User: The target is a DUF192 domain-containing protein from Eubacteriales.

Target sequence: MKEKIYIEGKVVEAYIADTFFKRLTGYMFRKKPHHEAILLKPCNSIHTFFMFFNIDVYLLDENMNVIKKIKNLTPWKILPPMKGVKYVLEVPAT

Starting nanobody, numbered sequentially: QVQLVESGGGLVQTGDSLRLSCAASGRTFGIVVMGWFRQAPGKERELVAAIALFNGSTYYADFAKGRFTISRDNAKNMLYLRMSSLKPEDTAVYYCAALVVEGFGPNGIYYSYWGQGTQVTVSS

The two are predicted to dock like this:
Amino acid sequence: MKEKIYIEGKVVEAYIADTFFKRLTGYMFRKKPHHEAILLKPCNSIHTFFMFFNIDVYLLDENMNVIKKIKNLTPWKILPPMKGVKYVLEVPAT
Amino acid sequence: QVQLVESGGGLVQTGDSLRLSCAASGRTFGIVVMGWFRQAPGKERELVAAIALFNGSTYYADFAKGRFTISRDNAKNMLYLRMSSLKPEDTAVYYCAALVVEGFGPNGIYYSYWGQGTQVTVSS
């Protein structure tokens, strides 16, 4: 399932990762992105293990407001649980 | 917590084969992905091969395709890397790594665990 998400004055089409395995896998093992964006819901912790490109990460509250943006998150990282975060939007970095 | 111990490294010649082993112990139930990484002197650590435990899928870096094979023995909690047609540029410390999820439900917490490494040296 995909949804259009309004973020930073733009609309992006996001694949909805709403199961454990969808959230776990995300962009793993992809040499090139297979989705314009991935929305992890619910989610307050992520990893970039086994990824092959950088992503921009939007940390979102329960109302989809941006709490924080992390630019160019590189592979092989773990972001531990973050206060107030209910969803995470991942977008391939340019 | 998970402990990873690599073995099987050594000095070999160009064209030789070598099998690396990684013994996993501790709370291994939560391991979801395992892999081999390597680091040559003065270089960044790089992925060699990985296996997703939840579905058995494997991945190989381009330099490893056709020469290296990752495999796992679930009964023994062992991860292997069989390396063939070794070249001097394969000289590195090889690390075993595991991605672990702890907790249940949608908010599991991720941890990574790394072995201390085993040296592989390939002479010309």

All structures and outcomes here come from computation, not from experiment.

What do the binder mutations Y110Q and Y111V do together?

Expert: In CDR3, Y110 lies against target L24, I46 and H47, while Y111 only grazes target I78. Predicted affinity falls. The model cannot place this variant with confidence, so its contacts are unknown. Losing the well-engaged ring at 110 is the likelier cause, though the two mutations are not separated.

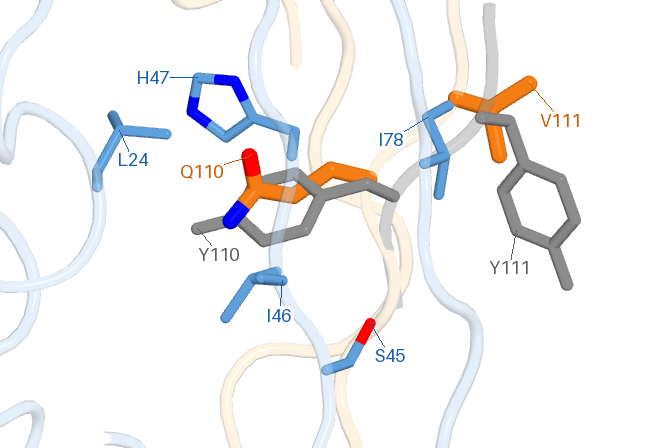
Y110Q and Y111V, with old side chains in gray, new ones in orange, and target L24, S45, I46, H47 and I78 in blue. Dashes in these pictures mark polar contacts in a single prediction; the text follows the consensus of the predictions, so the two can differ.

User: What about A50L in CDR2?

Expert: Binder A50 touches target F50. The variant is expected to be a weaker binder than the starting design. No reliable binding arrangement emerges, perhaps because leucine needs more room than the target's ring leaves.

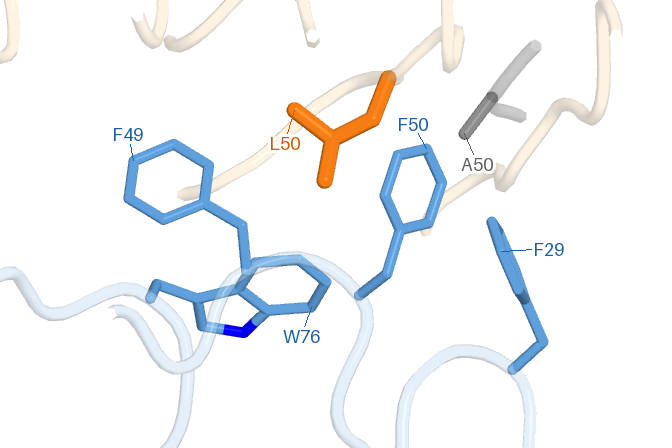
A50L with target F29, F49, F50 and W76.

User: And Y59V, also in CDR2?

Expert: Binder Y59 rests on target F52. With valine, predicted affinity rises, making this the best design so far. V59 keeps that contact and also meets target F50 and W76. A compact, branched side chain probably fits among these aromatic rings better than tyrosine does.

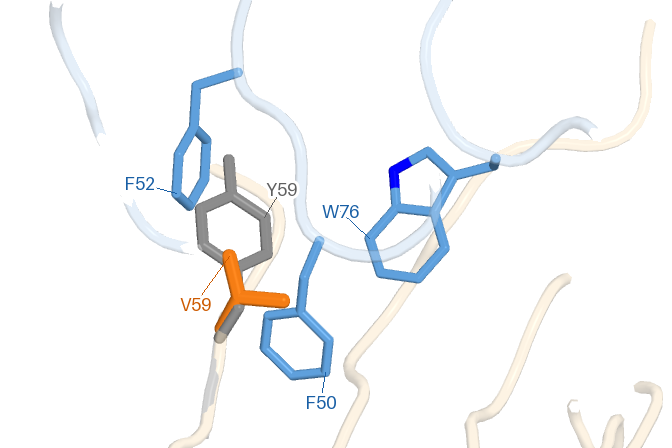
Y59V with target F50, F52 and W76, the old binder laid onto the new pose.

User: With V59 in place, what does A50L do?

Expert: Binder A50 now touches both target F50 and W76. The mutation is computed to be strongly unfavorable. There is no dependable model of the complex, but the result suggests that shrinking residue 59 frees no usable space for leucine at 50.

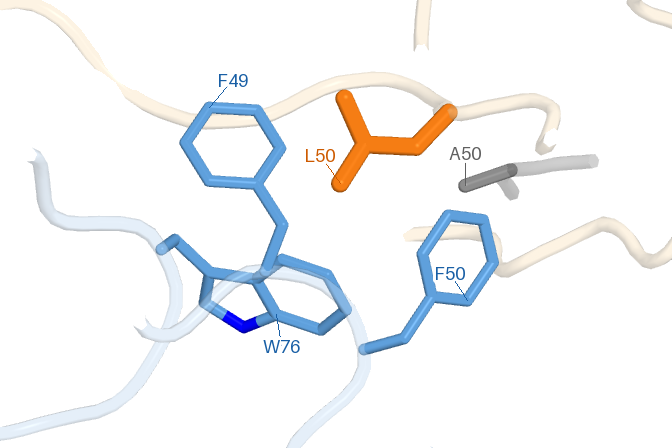
A50L beside target F49, F50 and W76.

User: How do L99I and G108W fare in CDR3?

Expert: Binder L99 sits against target H47, F49 and I78, and G108 brushes target S45. By the model, the variant is less likely to bind, and its placement is uncertain. Isoleucine branches closer to the backbone and may fit poorly, or tryptophan may crowd the loop.

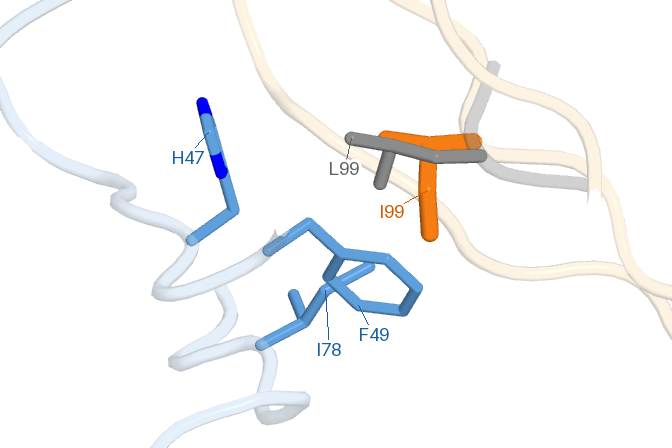
L99I with target H47, F49 and I78.

User: What happens with A50F and V59S?

Expert: Both binder residues contact target F50 and W76, and V59 also reaches target F52. Predicted affinity falls sharply. The model finds no convincing pose. Phenylalanine plausibly overfills the space at 50, as leucine seems to, while serine takes nonpolar surface away from the aromatic patch.

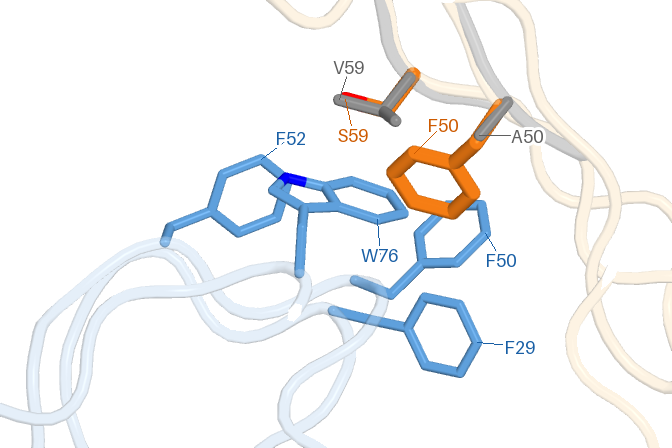
A50F and V59S, laid onto the earlier design's pose, with target F29, F50, F52 and W76.

User: And L99V with I109L?

Expert: Binder L99 contacts target H47, F49 and I78, while I109 leans on target P81. The pair is computed to be unfavorable, and the new contacts cannot be read reliably. Both mutations preserve hydrophobicity, so length or shape presumably matters at one or both positions.

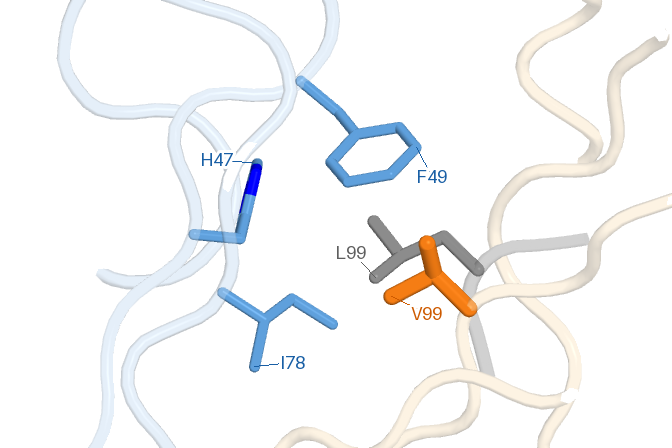
L99V beside target H47, F49 and I78.

User: What about T58Y with L99S?

Expert: Binder T58 makes only glancing contact with target F50, whereas L99 is seated against target H47, F49 and I78. This variant is expected to be a much weaker binder. It has no trustworthy pose. Small, polar serine probably cannot replace leucine's packing, although the bulky tyrosine may contribute too.

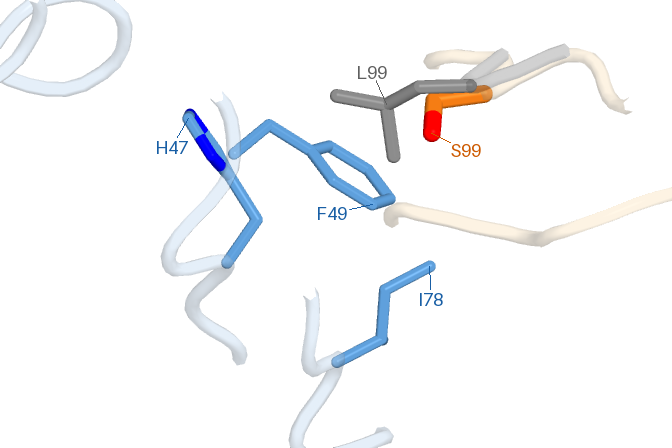
L99S with target H47, F49 and I78.

User: What do N107S and G108P do?

Expert: In CDR3, N107 skims target P42, C43 and N44, and G108 skims target S45. Predicted affinity rises, and both mutations join V59 in the best design so far. S107 keeps the same light contacts, while P108 settles against target F20. Proline may help by covering that ring and stiffening the loop, but its effect is not isolated from that of serine.

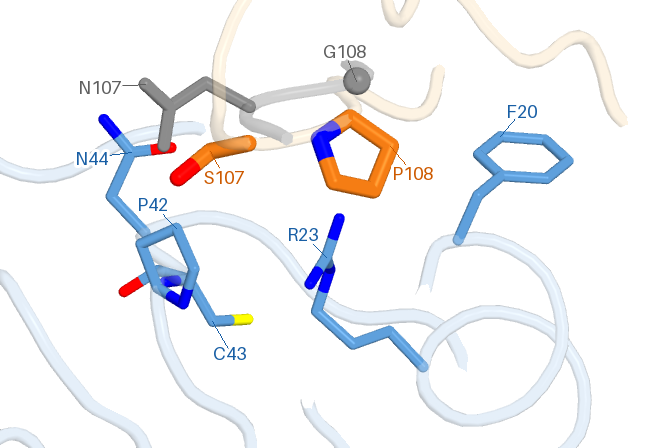
N107S and G108P with target F20, R23, P42, C43 and N44.

User: How about M34Y in CDR1?

Expert: Binder M34 has no lasting contact with the target. The model makes this variant less likely to bind than the best design so far. Y34 has no lasting contact either, so contacts do not explain the result. The larger ring might disturb the nanobody's own core.

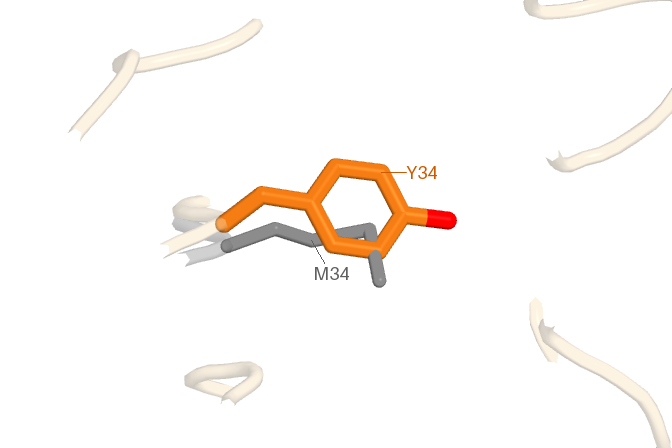
M34Y, with no target residue close enough to be drawn.

User: And N55R together with Y110I?

Expert: Binder N55 in CDR2 lightly touches target F29, and Y110 now spans target L24, S45, I46, H47 and I78. There is a large fall in predicted affinity. The complex cannot be modelled confidently. Isoleucine probably covers too little of the tyrosine's site, though the added charge at 55 could also matter.

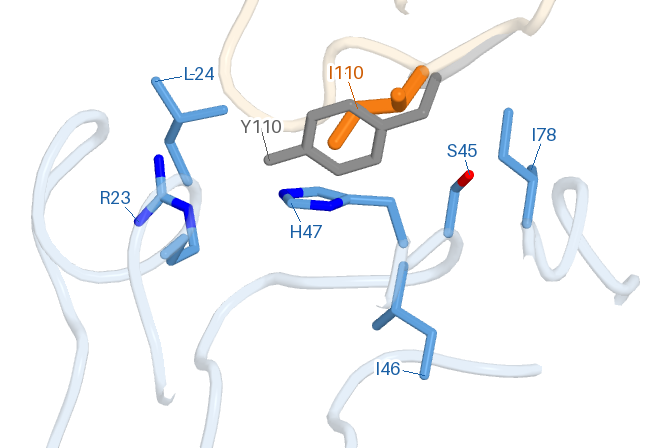
Y110I, laid onto the earlier design's pose, with target R23, L24, S45, I46, H47 and I78.

User: What comes of S57T and A97V?

Expert: Binder S57 in CDR2 contacts target F29, while A97 at the base of CDR3 has no steady partner on the target. The variant is expected to be a stronger binder and becomes the best design so far. T57 touches target F29 and F50, and V97 reaches target F49. Elsewhere, binder S112 gains contact with target F49, and V59 loses target W76. The added methyl groups likely fill gaps beside the target's phenylalanines, but neither mutation can take the credit alone.

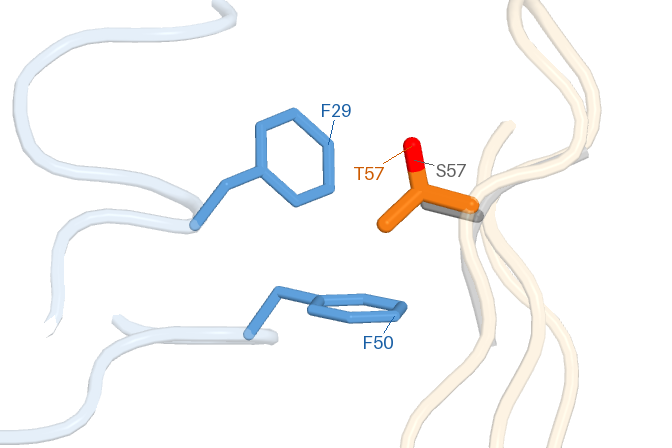
S57T with target F29 and F50.

User: What does Y110L do on its own?

Expert: Binder Y110 still lies across target L24, S45, I46, H47 and I78. Replacing it is computed to be highly unfavorable. L110 contacts target S45 and I46 and makes a backbone hydrogen bond to S45, but loses the rest. Binder P106 and S112 also lose their packing against target P42 and F49, respectively, although V59 regains target W76. The broad tyrosine ring apparently bridges the site and supports CDR3 in a way leucine cannot, which fits the glutamine and isoleucine variants too.

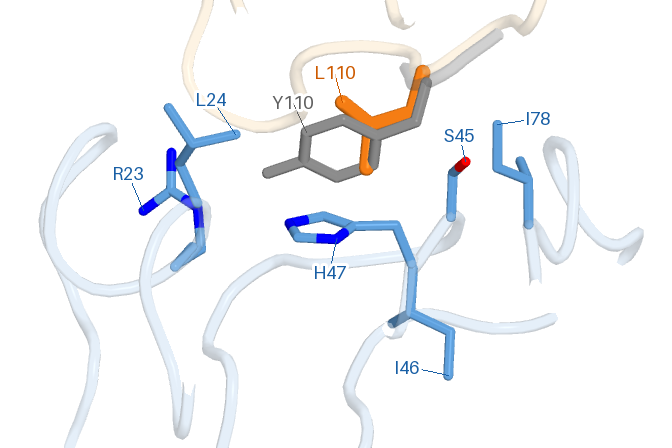
Y110L with target R23, L24, S45, I46, H47 and I78.

User: How about T57S with S112G?

Expert: Binder T57 meets target F29 and F50, and S112 meets target F49. Predicted affinity falls. S57 retains only target F29, G112 merely grazes target I78, and binder Y110 loses its contact with I78. The missing threonine methyl, a loop loosened by glycine, or both could be responsible.

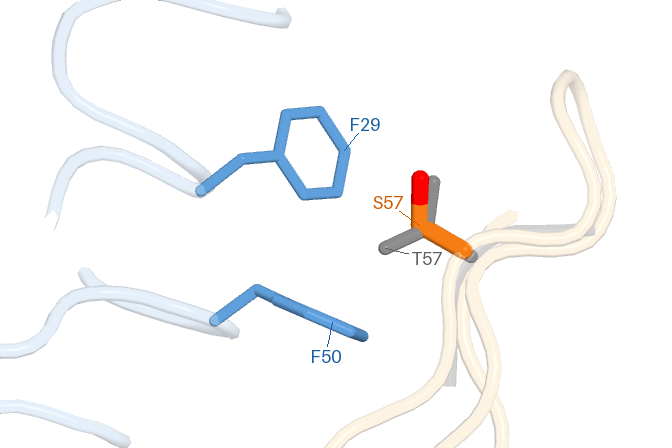
T57S beside target F29 and F50.

User: And L99R with F104L?

Expert: In CDR3, L99 contacts target H47, F49 and I78, and F104 rests against target F20. By the model, this variant is far less likely to bind. Its position on the target is unresolved. Arginine would put a long, charged side chain into a largely nonpolar site, and leucine at 104 may add to the cost by giving up an aromatic contact.

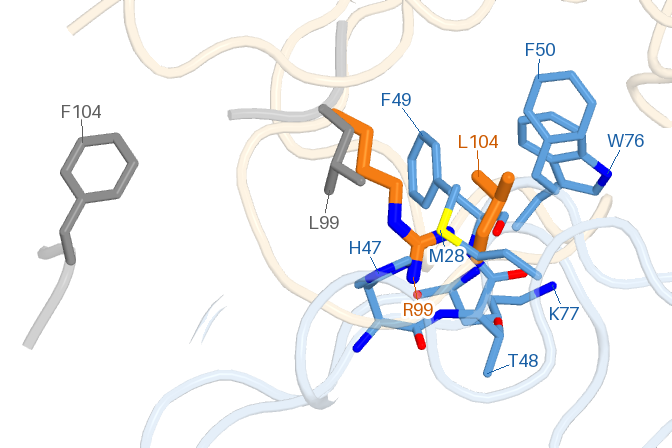
L99R and F104L, laid onto the earlier design's pose, with target residues including H47, F49, F50 and W76.

User: What about F29S in the binder's CDR1?

Expert: The binder's F29 makes no persistent contact with the target. Predicted affinity is about unchanged, and the mutation is not carried forward. S29 makes no persistent contact either, which suggests that this position contributes little to the interface.

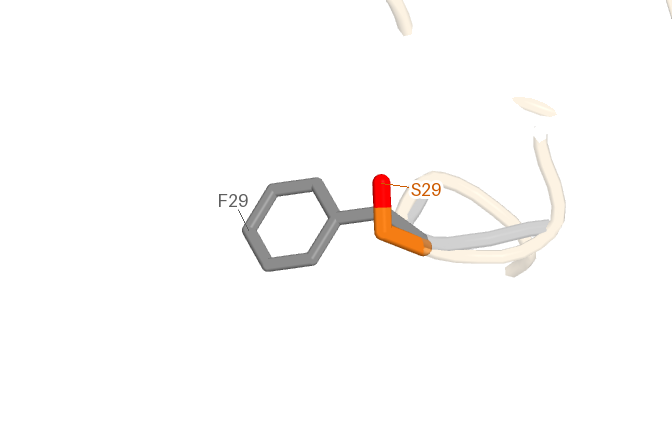
Binder F29S, with no target residue near enough to be drawn.

User: Which design is best overall?

Expert: It carries S57T, Y59V, A97V, N107S and G108P, and is expected to be a much stronger binder than the starting nanobody. Its interface is predicted with moderate confidence.

Final sequence: QVQLVESGGGLVQTGDSLRLSCAASGRTFGIVVMGWFRQAPGKERELVAAIALFNGTTVYADFAKGRFTISRDNAKNMLYLRMSSLKPEDTAVYYCVALVVEGFGPSPIYYSYWGQGTQVTVSS

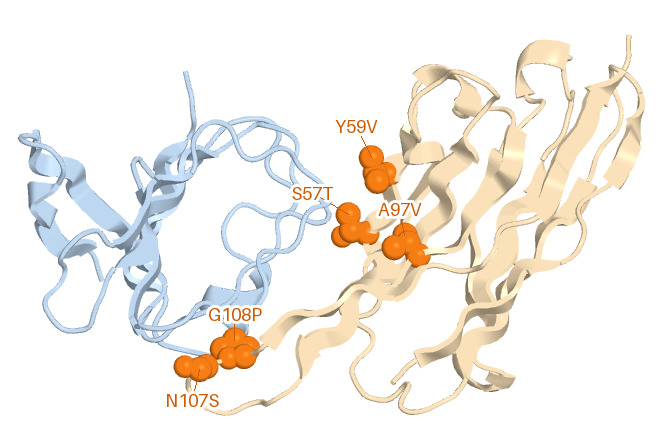
The whole final complex, with the target in pale blue, the binder in pale orange, and side chains that differ from the start as orange spheres.

User: What does this target want from a binder?

Expert: The predictions favor closely fitted, mostly nonpolar side chains against the target's aromatic residues. Around target F29, F50, F52 and W76, they favor compact CDR2 residues: A50, T57 and V59. Binder V33, F37, L47, A52 and F54 also line that surface, though no variant tests them.

In CDR3, they favor tyrosine at 110, bridging target L24, S45, I46, H47 and I78, and leucine at 99, against target H47, F49 and I78. Every variant replacing L99 lowers predicted affinity, but each carries a second mutation. Binder V97 and S112 add contact with target F49, while V101, F104 and P108 gather around target F20. Binder I109 meets target P81, and P106 touches target P42 and makes a backbone hydrogen bond to target R23.

The predictions argue against bulk at binder position 50, a smaller nonaromatic residue at 110 and tyrosine at 34. Less directly, they disfavor polar, charged or beta-branched residues at 99. Hydrophobicity alone does not appear to be enough, since size and shape must also suit each site.